# Mutational analysis of a nanobody designed against a BolA family protein

The target was a BolA family transcriptional regulator from a Planctomycetota bacterium, and the sequence used may represent one domain of it. The site spanned a helical face, the neighboring strands and their adjoining loops. The binder was a 125-residue nanobody (VHH), numbered sequentially along its chain rather than by an antibody scheme.

Target sequence: MENQDIAKIITDAISGASCEVTDLTGTADHWGVKVVWSGFAELPLIQQHKKVMEAVRPYMTDGTNEIHAVQISTFSEND

Starting nanobody: EVQLVESGGGLVEAGGSLRLSCVASGLTFSTHNMAWFRQVPGQEREFVSHITWLDDETYYADSVKGRFTISRDNAKNAMYLQMNELKPDDTAVYYCAATESRLYGPPAPSLMTFWGQGTQVTVSS

The predicted pose of the binder on its target:
Amino acid sequence: MENQDIAKIITDAISGASCEVTDLTGTADHWGVKVVWSGFAELPLIQQHKKVMEAVRPYMTDGTNEIHAVQISTFSEND
Amino acid sequence: EVQLVESGGGLVEAGGSLRLSCVASGLTFSTHNMAWFRQVPGQEREFVSHITWLDDETYYADSVKGRFTISRDNAKNAMYLQMNELKPDDTAVYYCAATESRLYGPPAPSLMTFWGQGTQVTVSS
């Protein structure tokens, strides 16, 4: 998988979100994701992370295992 | 100064159980993801288990699923690994590791910030 594949998975699942993706290890399986979505302002942090995890979990160890790990950062606005 | 100190290792017969502990000073587990890794001499560190600080989501290597349980006690600033149905292949030095990163899934060792010195687990047949 590539950076744009990760971003598309997230932005397809969270309409109106933007996503910045980093390959944390250079092995294309440990990803940093920064997700900006105005709807996060209405959610506690746990629910923000769960919303992102719902999008990526089908590709993790209990799914296709194409994504091994993600580091999640969530924001309601670009600052 | 951050210190992670493992304890609870030792010699046990196959089929037996051990409980490893990791106690921290200089950081709080309530704001860190915690993991166990293990290493056999001449091999790289192998992921064992991971627990997230935000929601206590847990992850296990396939080789230990159903036999090992990770947990934590924030009041004691401690993390535990309950190891049941031990096999000779579980023989290794077990390391406690921590990171502030909000990681989900099995982390690579390079993503961990702090490491303990390790505790030996030896499983005899």
């Amino acid at each position: 998988m590539e950076n744009q594949d990760i971003a598309k998975i997230i932005t397809d699942a969270i309409s109106g979100a933007s996503c910045e993706v980093t390959d944390l290890t250079g092995t294309a399986d440990h990803w940093g994701v920064k997700v900006v979505w105005s709807g996060f302002a209405e959610l506690p942090l746990i629910q923000q992370h769960k919303k992102v995890m719902e999008a990526v979990r089908p590709y993790m160890t209990d799914g296709t295992n194409e994504i091994h790990a993600v580091q999640i950062s969530t924001f309601s606005e670009n600052d | 100064e951050v210190q992670l100190v493992e304890s609870g290792g030792g010699l046990v017969e196959a089929g037996g159980s051990l409980r490893l502990s990791c106690v921290a000073s200089g950081l709080t587990f309530s704001t860190h993801n915690m993991a166990w890794f293990r290493q056999v001499p001449g091999q790289e560190r192998e992921f064992v288990s991971h627990i997230t600080w935000l929601d206590d989501e847990t992850y296990y290597a396939d080789s230990v699923k159903g036999r090992f349980t990770i947990s934590r006690d924030n009041a004691k600033n401690a993390m535990y690994l309950q190891m049941n149905e031990l096999k000779p292949d579980d023989t290794a030095v077990y390391y406690c590791a921590a990171t502030e990163s909000r990681l989900y899934g099995p982390p690579a060792p390079s993503l961990m910030t702090f490491w303990g010195q390790g505790t030996q687990v030896t499983v005899s047949s």

All structures and binding effects were computed, and none was measured. In the starting model, the nanobody's CDR3 ran alongside the target strand bearing Val70, Gln71 and Ile72, while CDR2 faced the helical surface around Leu45, Ile46 and His49. Each trial mutated the best design so far, beginning with the starting nanobody.

## 1. Tyr104Val/Gly105Ser

In CDR3, Tyr104 hydrogen-bonded to target His49, lay against Met53, Val70 and Ile72, and paired its backbone with Val70. Gly105 only grazed target Met60, His68 and Ala69. Relative to the starting design, the mutations greatly weakened the predicted association and were discarded. The variant could not be placed reliably on the target. Loss of the ring, crowding at position 105 or both may have been responsible.

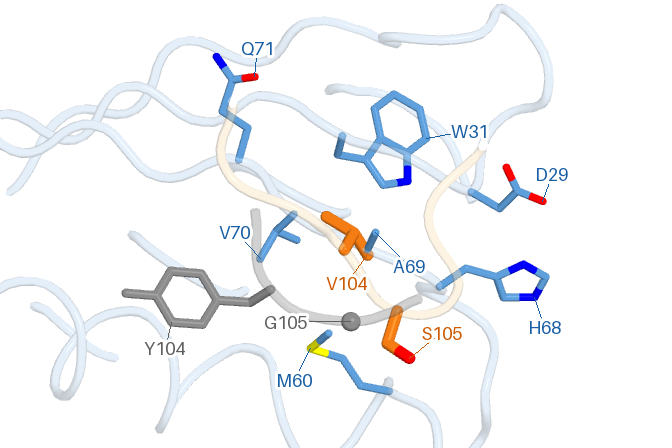
Tyr104Val/Gly105Ser laid onto the earlier design's pose near target Met60, His68, Ala69 and Val70, with old side chains gray, new ones orange and target residues blue. Dashes in these pictures mark polar contacts in a single prediction; some don't hold up in repeat predictions, and the text doesn't count them.

## 2. Arg102Tyr

Arg102 in CDR3 rested against target His49 and formed a backbone hydrogen bond with Ile72. The nanobody carrying Arg102Tyr outperformed the starting design in predicted binding and became the best design so far. Tyrosine kept both interactions and also reached target Leu45. An uncharged aromatic ring probably suited this leucine and histidine surface better than a flexible, charged chain.

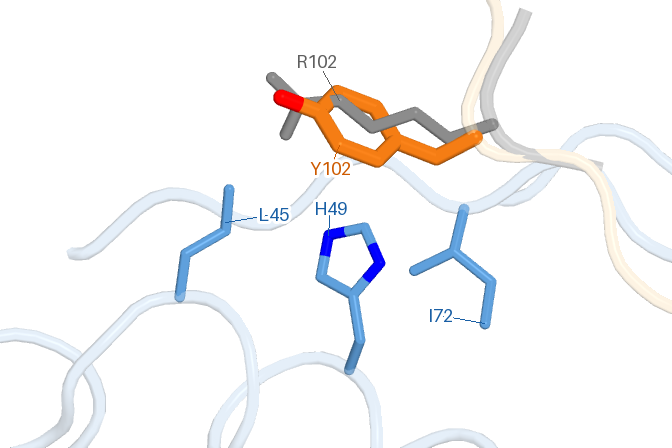
Arg102Tyr with target Leu45, His49 and Ile72.

## 3. Tyr102Glu/Leu111Met

Tyr102 touched target Leu45 and His49, while Leu111, later in CDR3, touched Leu24, Thr25 and His30. Predicted binding fell sharply, and the pair was dropped. Glu102 lost target Leu45, Met111 lost Leu24, and the backbone of nanobody Ala108 no longer bonded to His30, although nanobody Trp53 gained contact with Leu45. A carboxylate beside a nonpolar patch was plausibly unfavorable, but the two effects could not be separated.

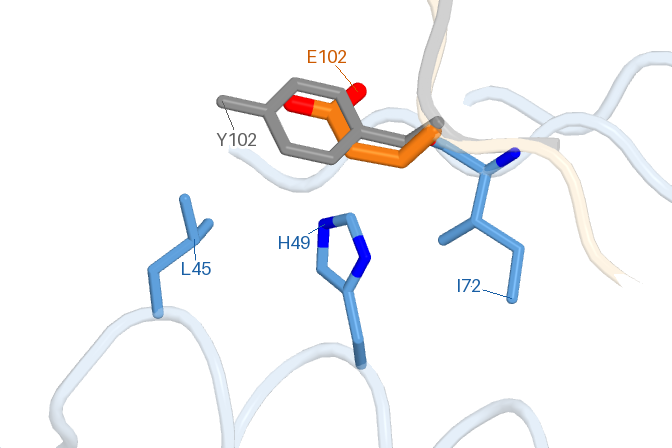
Tyr102Glu with target Leu45, His49 and Ile72.

## 4. Leu111Val

This mutation shortened the CDR3 side chain lying against target Leu24, Thr25 and His30. Relative to the best design so far, it greatly weakened the modelled association, so leucine stayed. Val111 reached only Leu24. The shorter, β-branched residue may have fitted this surface less well or altered the shape of the loop.

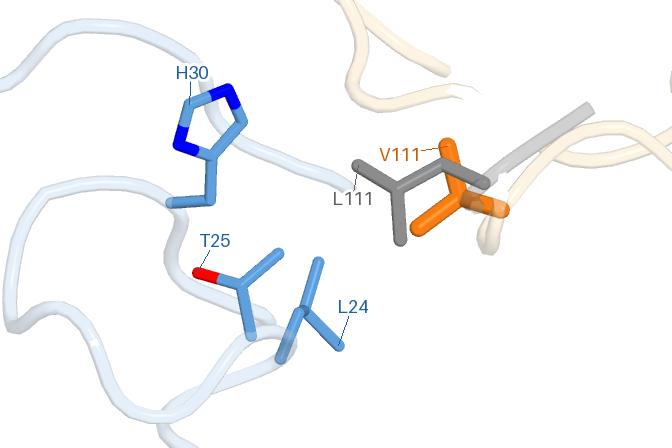
Leu111Val with target Leu24, Thr25 and His30.

## 5. Ser101Thr/Gly105Lys

Ser101 in CDR3 touched and hydrogen-bonded to target Gln71, and Gly105 sat lightly against Met60, His68 and Ala69. The double mutant fell far short of the best design so far in predicted binding and was set aside. The model gave no dependable binding arrangement. As in trial 1, Gly105 had been replaced, suggesting that the loop needed glycine's small size or backbone freedom, though neither trial isolated it.

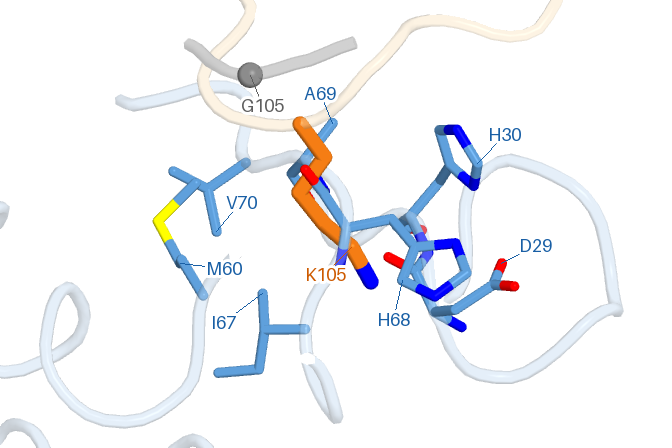
Gly105Lys laid onto the earlier design's pose near target Met60, His68, Ala69 and Val70.

## 6. Tyr104Trp

This mutation enlarged the ring that hydrogen-bonded to target His49 and lay among Met53, Val70 and Ile72. Predicted binding dropped steeply, and tyrosine was retained. Trp104 nevertheless preserved those interactions and added target Ile46, while nanobody Asp55 gained a salt bridge with target Lys50. The contacts did not explain the loss, although the larger ring may have fitted only with strain.

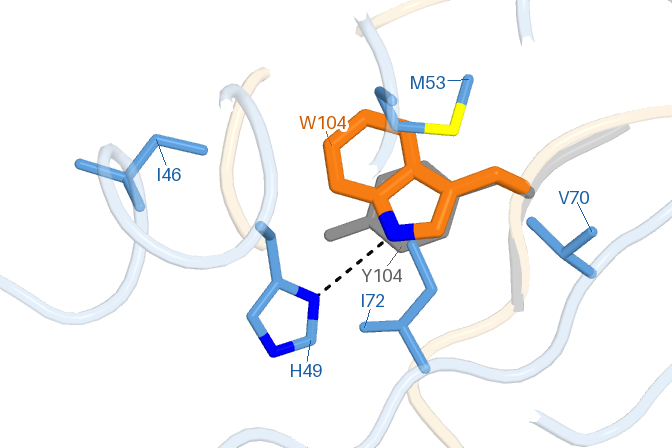
Tyr104Trp with target Ile46, His49, Met53, Val70 and Ile72.

## 7. Ser101Thr/Leu103Thr

Ser101 and Leu103 in CDR3 both lay against target Gln71, with the serine also hydrogen-bonding to it. The mutations weakened the predicted association and were not kept. Thr101 preserved the serine's interactions, but Thr103 only skimmed target Ala69, Val70 and Gln71. Nanobody Tyr104 also lost its packing against Val70, and Ala108 its bond to His30. Reduced coverage of the strand by the smaller, polar Thr103 was a plausible but unisolated cause.

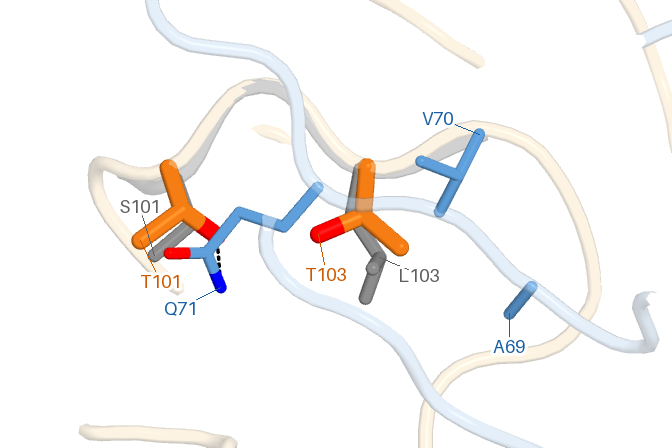
Ser101Thr/Leu103Thr with target Ala69, Val70 and Gln71.

## 8. Leu54Ile/Ala108Pro

Leu54 in CDR2 covered target Leu45, Ile46 and His49. Ala108 in CDR3 touched target His30 and bonded to it through its backbone. The variant performed far below the best design so far in predicted binding and was discarded. Ile54 lost His49, while Pro108 touched Thr25 and His30 without the hydrogen bond, consistent with proline's lack of an amide hydrogen. Nanobody Asp55, Tyr104 and Pro106 also lost interactions, so either mutation may have shifted the interface.

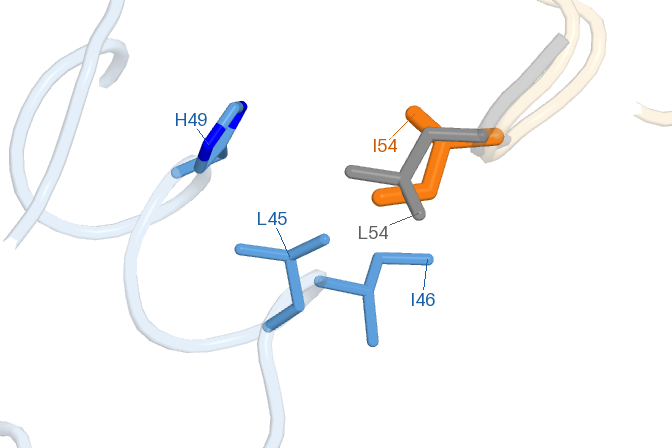
Leu54Ile with target Leu45, Ile46 and His49.

## 9. Tyr104Val

This trial changed only Tyr104, whose ring met target His49, Met53, Val70 and Ile72. Predicted binding was far lower, and the mutation was dropped. Val104 kept the backbone bond to Val70 and touched Met53 and Met60, but lost His49 and Ile72. Nearby contacts rearranged, with nanobody Tyr102 trading target Leu45 for Ile72. Together with trial 6, this suggested a pocket matched to tyrosine's size and hydroxyl group.

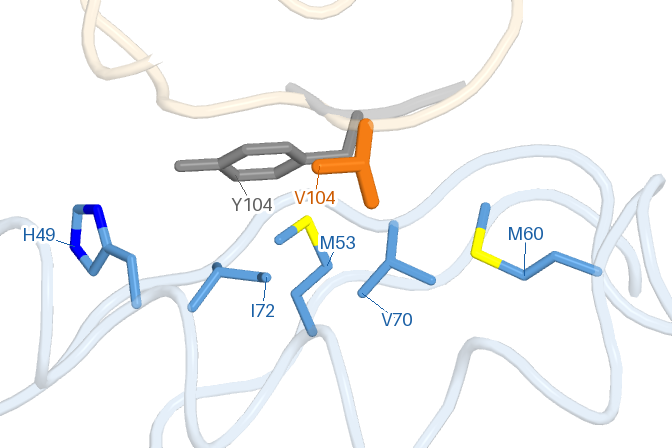
Tyr104Val with target His49, Met53, Met60, Val70 and Ile72.

## 10. Pro106Arg

Pro106 in CDR3 formed a hydrogen bond from its backbone to target His30. Relative to the best design so far, Pro106Arg strengthened the predicted association and was carried forward. Arg106 kept that bond, lay against and hydrogen-bonded to target Thr61, and paired its backbone with His68. Nanobody framework residue Lys65 also gained a salt bridge with target Asp62. Replacing proline supplied a backbone amide hydrogen, which probably allowed the pairing with His68.

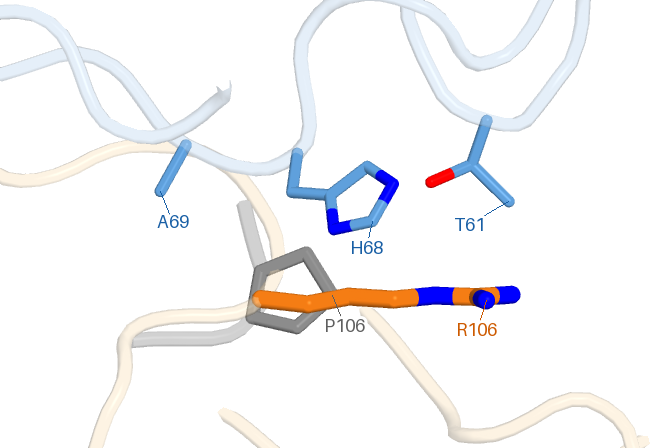
Pro106Arg with target Thr61, His68 and Ala69.

## 11. Asn33Asp

Asn33 in CDR1 had no persistent contact with the target. The nanobody carrying Asn33Asp roughly matched the best design so far in predicted binding and was not adopted. Asp33 likewise made no lasting contact, so the added charge probably lay too far from the target to matter.

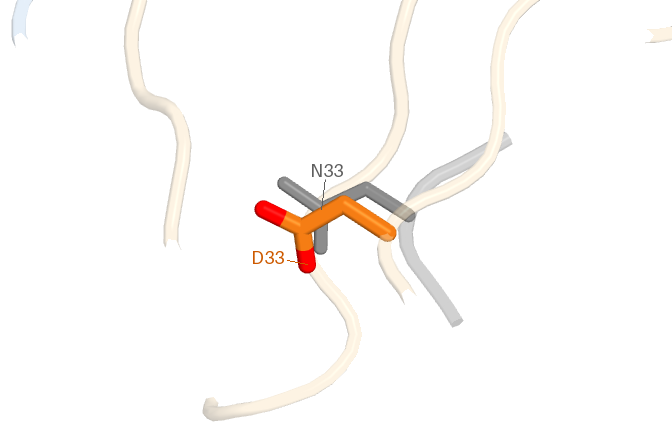
Asn33Asp, with no target residue close enough to be drawn.

## 12. Arg106Tyr/Pro107Tyr

Arg106 engaged target His30, Thr61 and His68, while its CDR3 neighbor Pro107 brushed His30 and Ala69. Predicted binding declined sharply, and both mutations were discarded. Tyr106 kept most of arginine's interactions but not the hydrogen bond to Thr61, and Tyr107 only grazed His30. Nanobody Lys65, Tyr104 and Ala108 lost interactions with target Asp62, Val70 and His30, respectively. Removing Pro107 may have loosened a loop shape that supported several contacts.

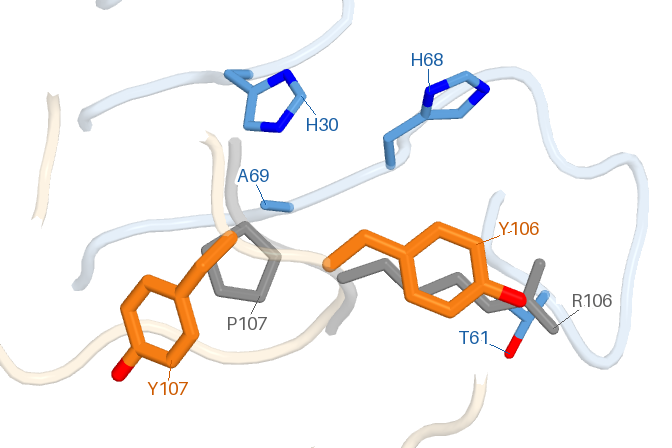
Arg106Tyr/Pro107Tyr with target His30, Thr61, His68 and Ala69.

## 13. Trp53Gln/Met112Phe

Neither Trp53 in CDR2 nor Met112 in CDR3 touched the target consistently. Together, the mutations strengthened the predicted association, and both were carried forward. The new residues also lacked stable target contacts. Nanobody Pro107 settled against target Ala69, while Arg106 and Leu111 lost their interactions with His30. These changes did not readily explain the gain, which may have reflected an indirect effect of either mutation on loop shape.

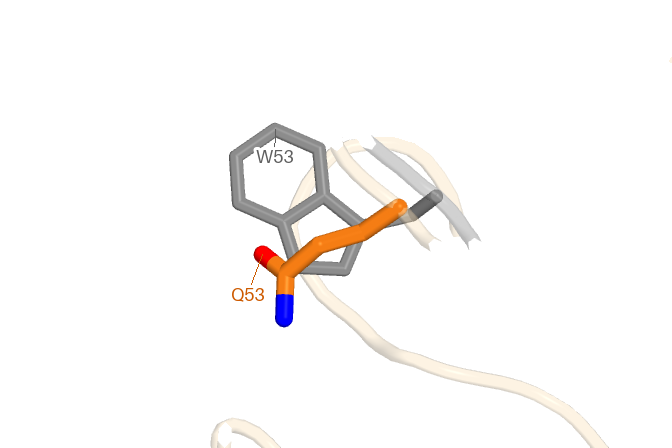
Trp53Gln, with no target residue close enough to be drawn.

## 14. Tyr59Gly/Arg106Pro

Tyr59 in CDR2 lightly touched target Met53 and Arg57, while Arg106 lay against Thr61 and paired with the His68 backbone. The variant was predicted to bind far less well than the best design so far and was dropped. Gly59 made no lasting contact. Pro106 kept Thr61 and bonded to His30 but lost the His68 pairing, and nanobody Pro107 and Ala108 also lost interactions. This agreed with trial 10, although glycine may additionally have destabilized CDR2.

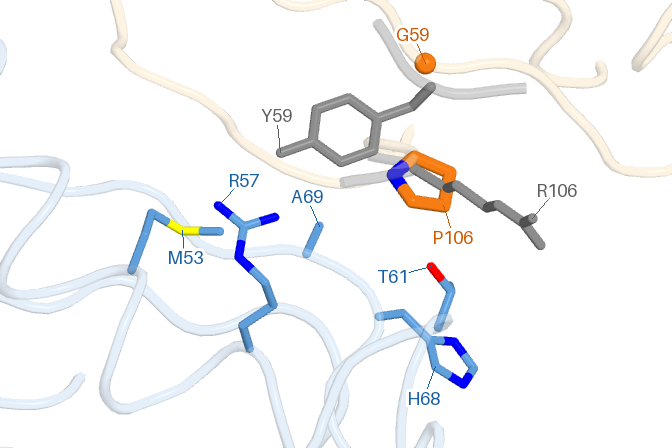
Tyr59Gly/Arg106Pro with target Met53, Arg57, Thr61, His68 and Ala69.

## 15. Glu100Ser/Tyr102His

Glu100 in CDR3 had no regular target partner, whereas Tyr102 touched target Leu45 and His49 and paired with the Ile72 backbone. Predicted binding was essentially flat, and the pair was not adopted. Ser100 stayed out of contact, and His102 kept His49 and Ile72 but lost Leu45. Unless Ser100 offset a loss, a ring beside His49 appeared to matter more than reaching Leu45.

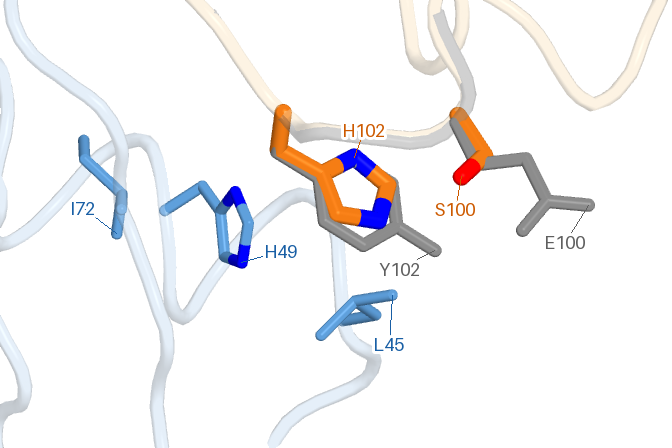
Glu100Ser/Tyr102His with target Leu45, His49 and Ile72.

## 16. Leu103Met/Gly105Trp

Leu103 rested on target Gln71, and Gly105 made only glancing contact with Met60, His68 and Ala69. The mutations greatly weakened the predicted association and were discarded. Met103 touched target Val70 and Gln71, and Trp105 spread across Met53, Arg57, Met60 and Val70. However, the salt bridge between nanobody Glu57 and target Arg57 disappeared. The bulky indole may have displaced this pair, although a contribution from Met103 could not be excluded.

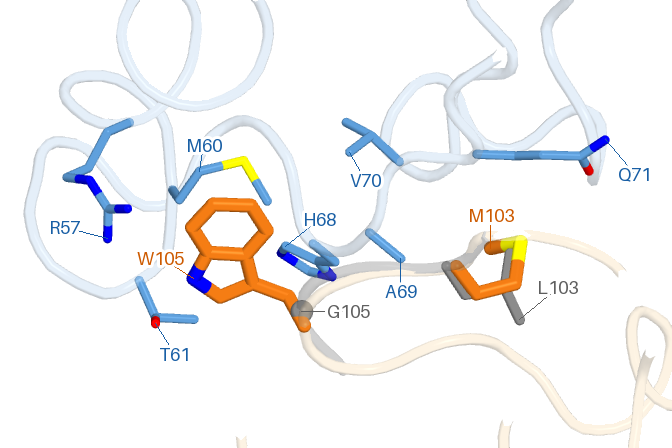
Leu103Met/Gly105Trp with target Arg57, Met60, Val70 and Gln71.

## 17. Arg106Tyr

Arg106, which touched target Thr61 and paired with the His68 backbone, was here replaced alone. The variant roughly equalled the best design so far in predicted binding, and arginine stayed. Tyr106 preserved both interactions and added hydrogen bonds to target Thr61 and His30. Backbone pairing therefore seemed more important than positive charge. The result also implicated Pro107Tyr in trial 12, although the parent designs differed.

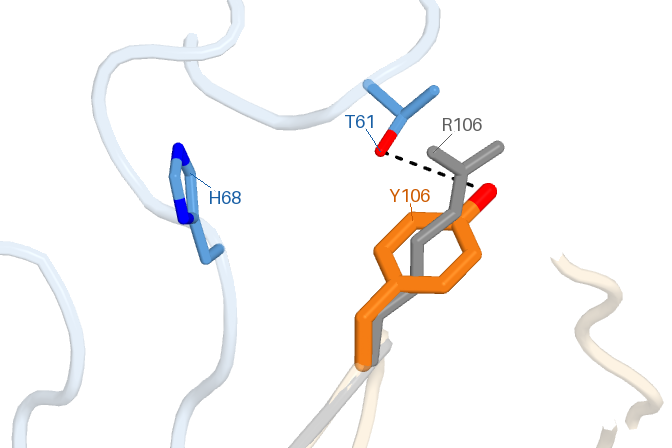
Arg106Tyr with target Thr61 and His68.

## 18. Ser101Leu

In the best design so far, Ser101 touched target Gln71 without hydrogen-bonding to it. Predicted binding was about level after the mutation, which was not kept. Leu101 also lay against Gln71 and found no further partner. The position appeared to accept either a small polar or a larger nonpolar side chain.

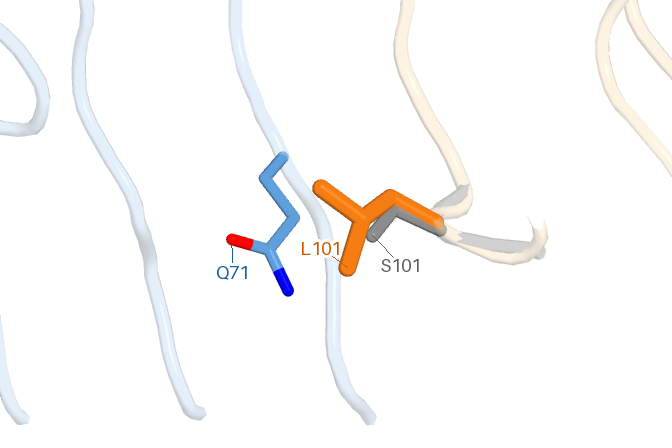
Ser101Leu with target Gln71.

## 19. Asp55Met

Asp55 in CDR2 lay against target Ile46. Relative to the best design so far, Asp55Met did not appreciably alter the predicted association and was not adopted. Met55 touched target Ile46, His49 and Lys50. The wider contact may have been offset by the cost of ordering a flexible side chain or of losing a negative charge near Lys50.

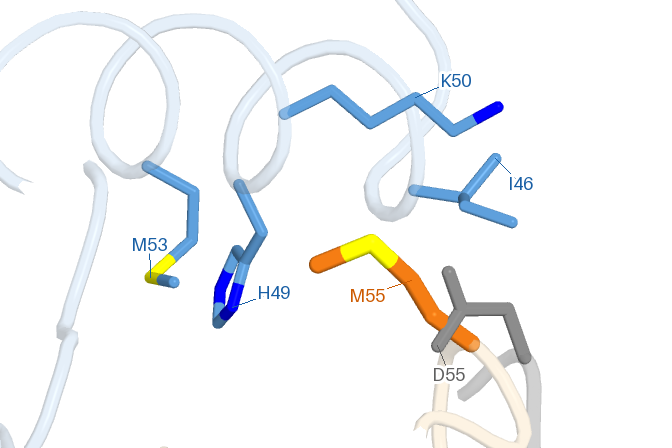
Asp55Met with target Ile46, His49, Lys50 and Met53.

## The final design

The best design overall came from trial 13 and carried Trp53Gln/Arg102Tyr/Pro106Arg/Met112Phe. It was predicted to bind far better than the starting nanobody, and its interface was modelled with confidence.

Final nanobody: EVQLVESGGGLVEAGGSLRLSCVASGLTFSTHNMAWFRQVPGQEREFVSHITQLDDETYYADSVKGRFTISRDNAKNAMYLQMNELKPDDTAVYYCAATESYLYGRPAPSLFTFWGQGTQVTVSS

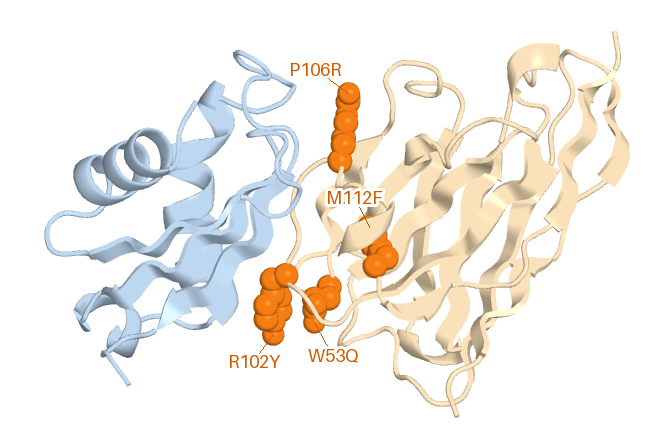
The whole final complex, with the target pale blue, the nanobody pale orange and the side chains that differ from the start as orange spheres.

## What the target wants from a binder

The predictions favored a CDR3 whose backbone paired with target Ile72, Val70 and His68 through nanobody positions 102, 104 and 106. Position 104 needed tyrosine, set among target His49, Met53, Val70 and Ile72, with both valine and tryptophan faring far worse. Position 102 favored an aromatic ring beside target His49. Position 106 accepted arginine or tyrosine, both of which offered the backbone hydrogen that proline lacks.

Around this core, the predictions favored leucine at nanobody position 111, next to target Leu24. They also supported keeping Leu54 on the helical face, Leu103 against target Gln71, and Gly105, Pro107 and Ala108 in the loop, although these were changed only in paired mutations. Salt bridges from nanobody Glu57 and Lys65 to target Arg57 and Asp62 completed the modelled interface. Gln53 and Phe112 helped as a pair without steady target contact, while the single mutations tried at positions 33, 55 and 101 made little difference.

The changes to avoid, by these predictions, were resizing Tyr104, shortening Leu111, restoring proline at 106 and, less certainly, adding a side chain at 105 or an acid at 102. Additional contacts alone did not reliably improve predicted binding.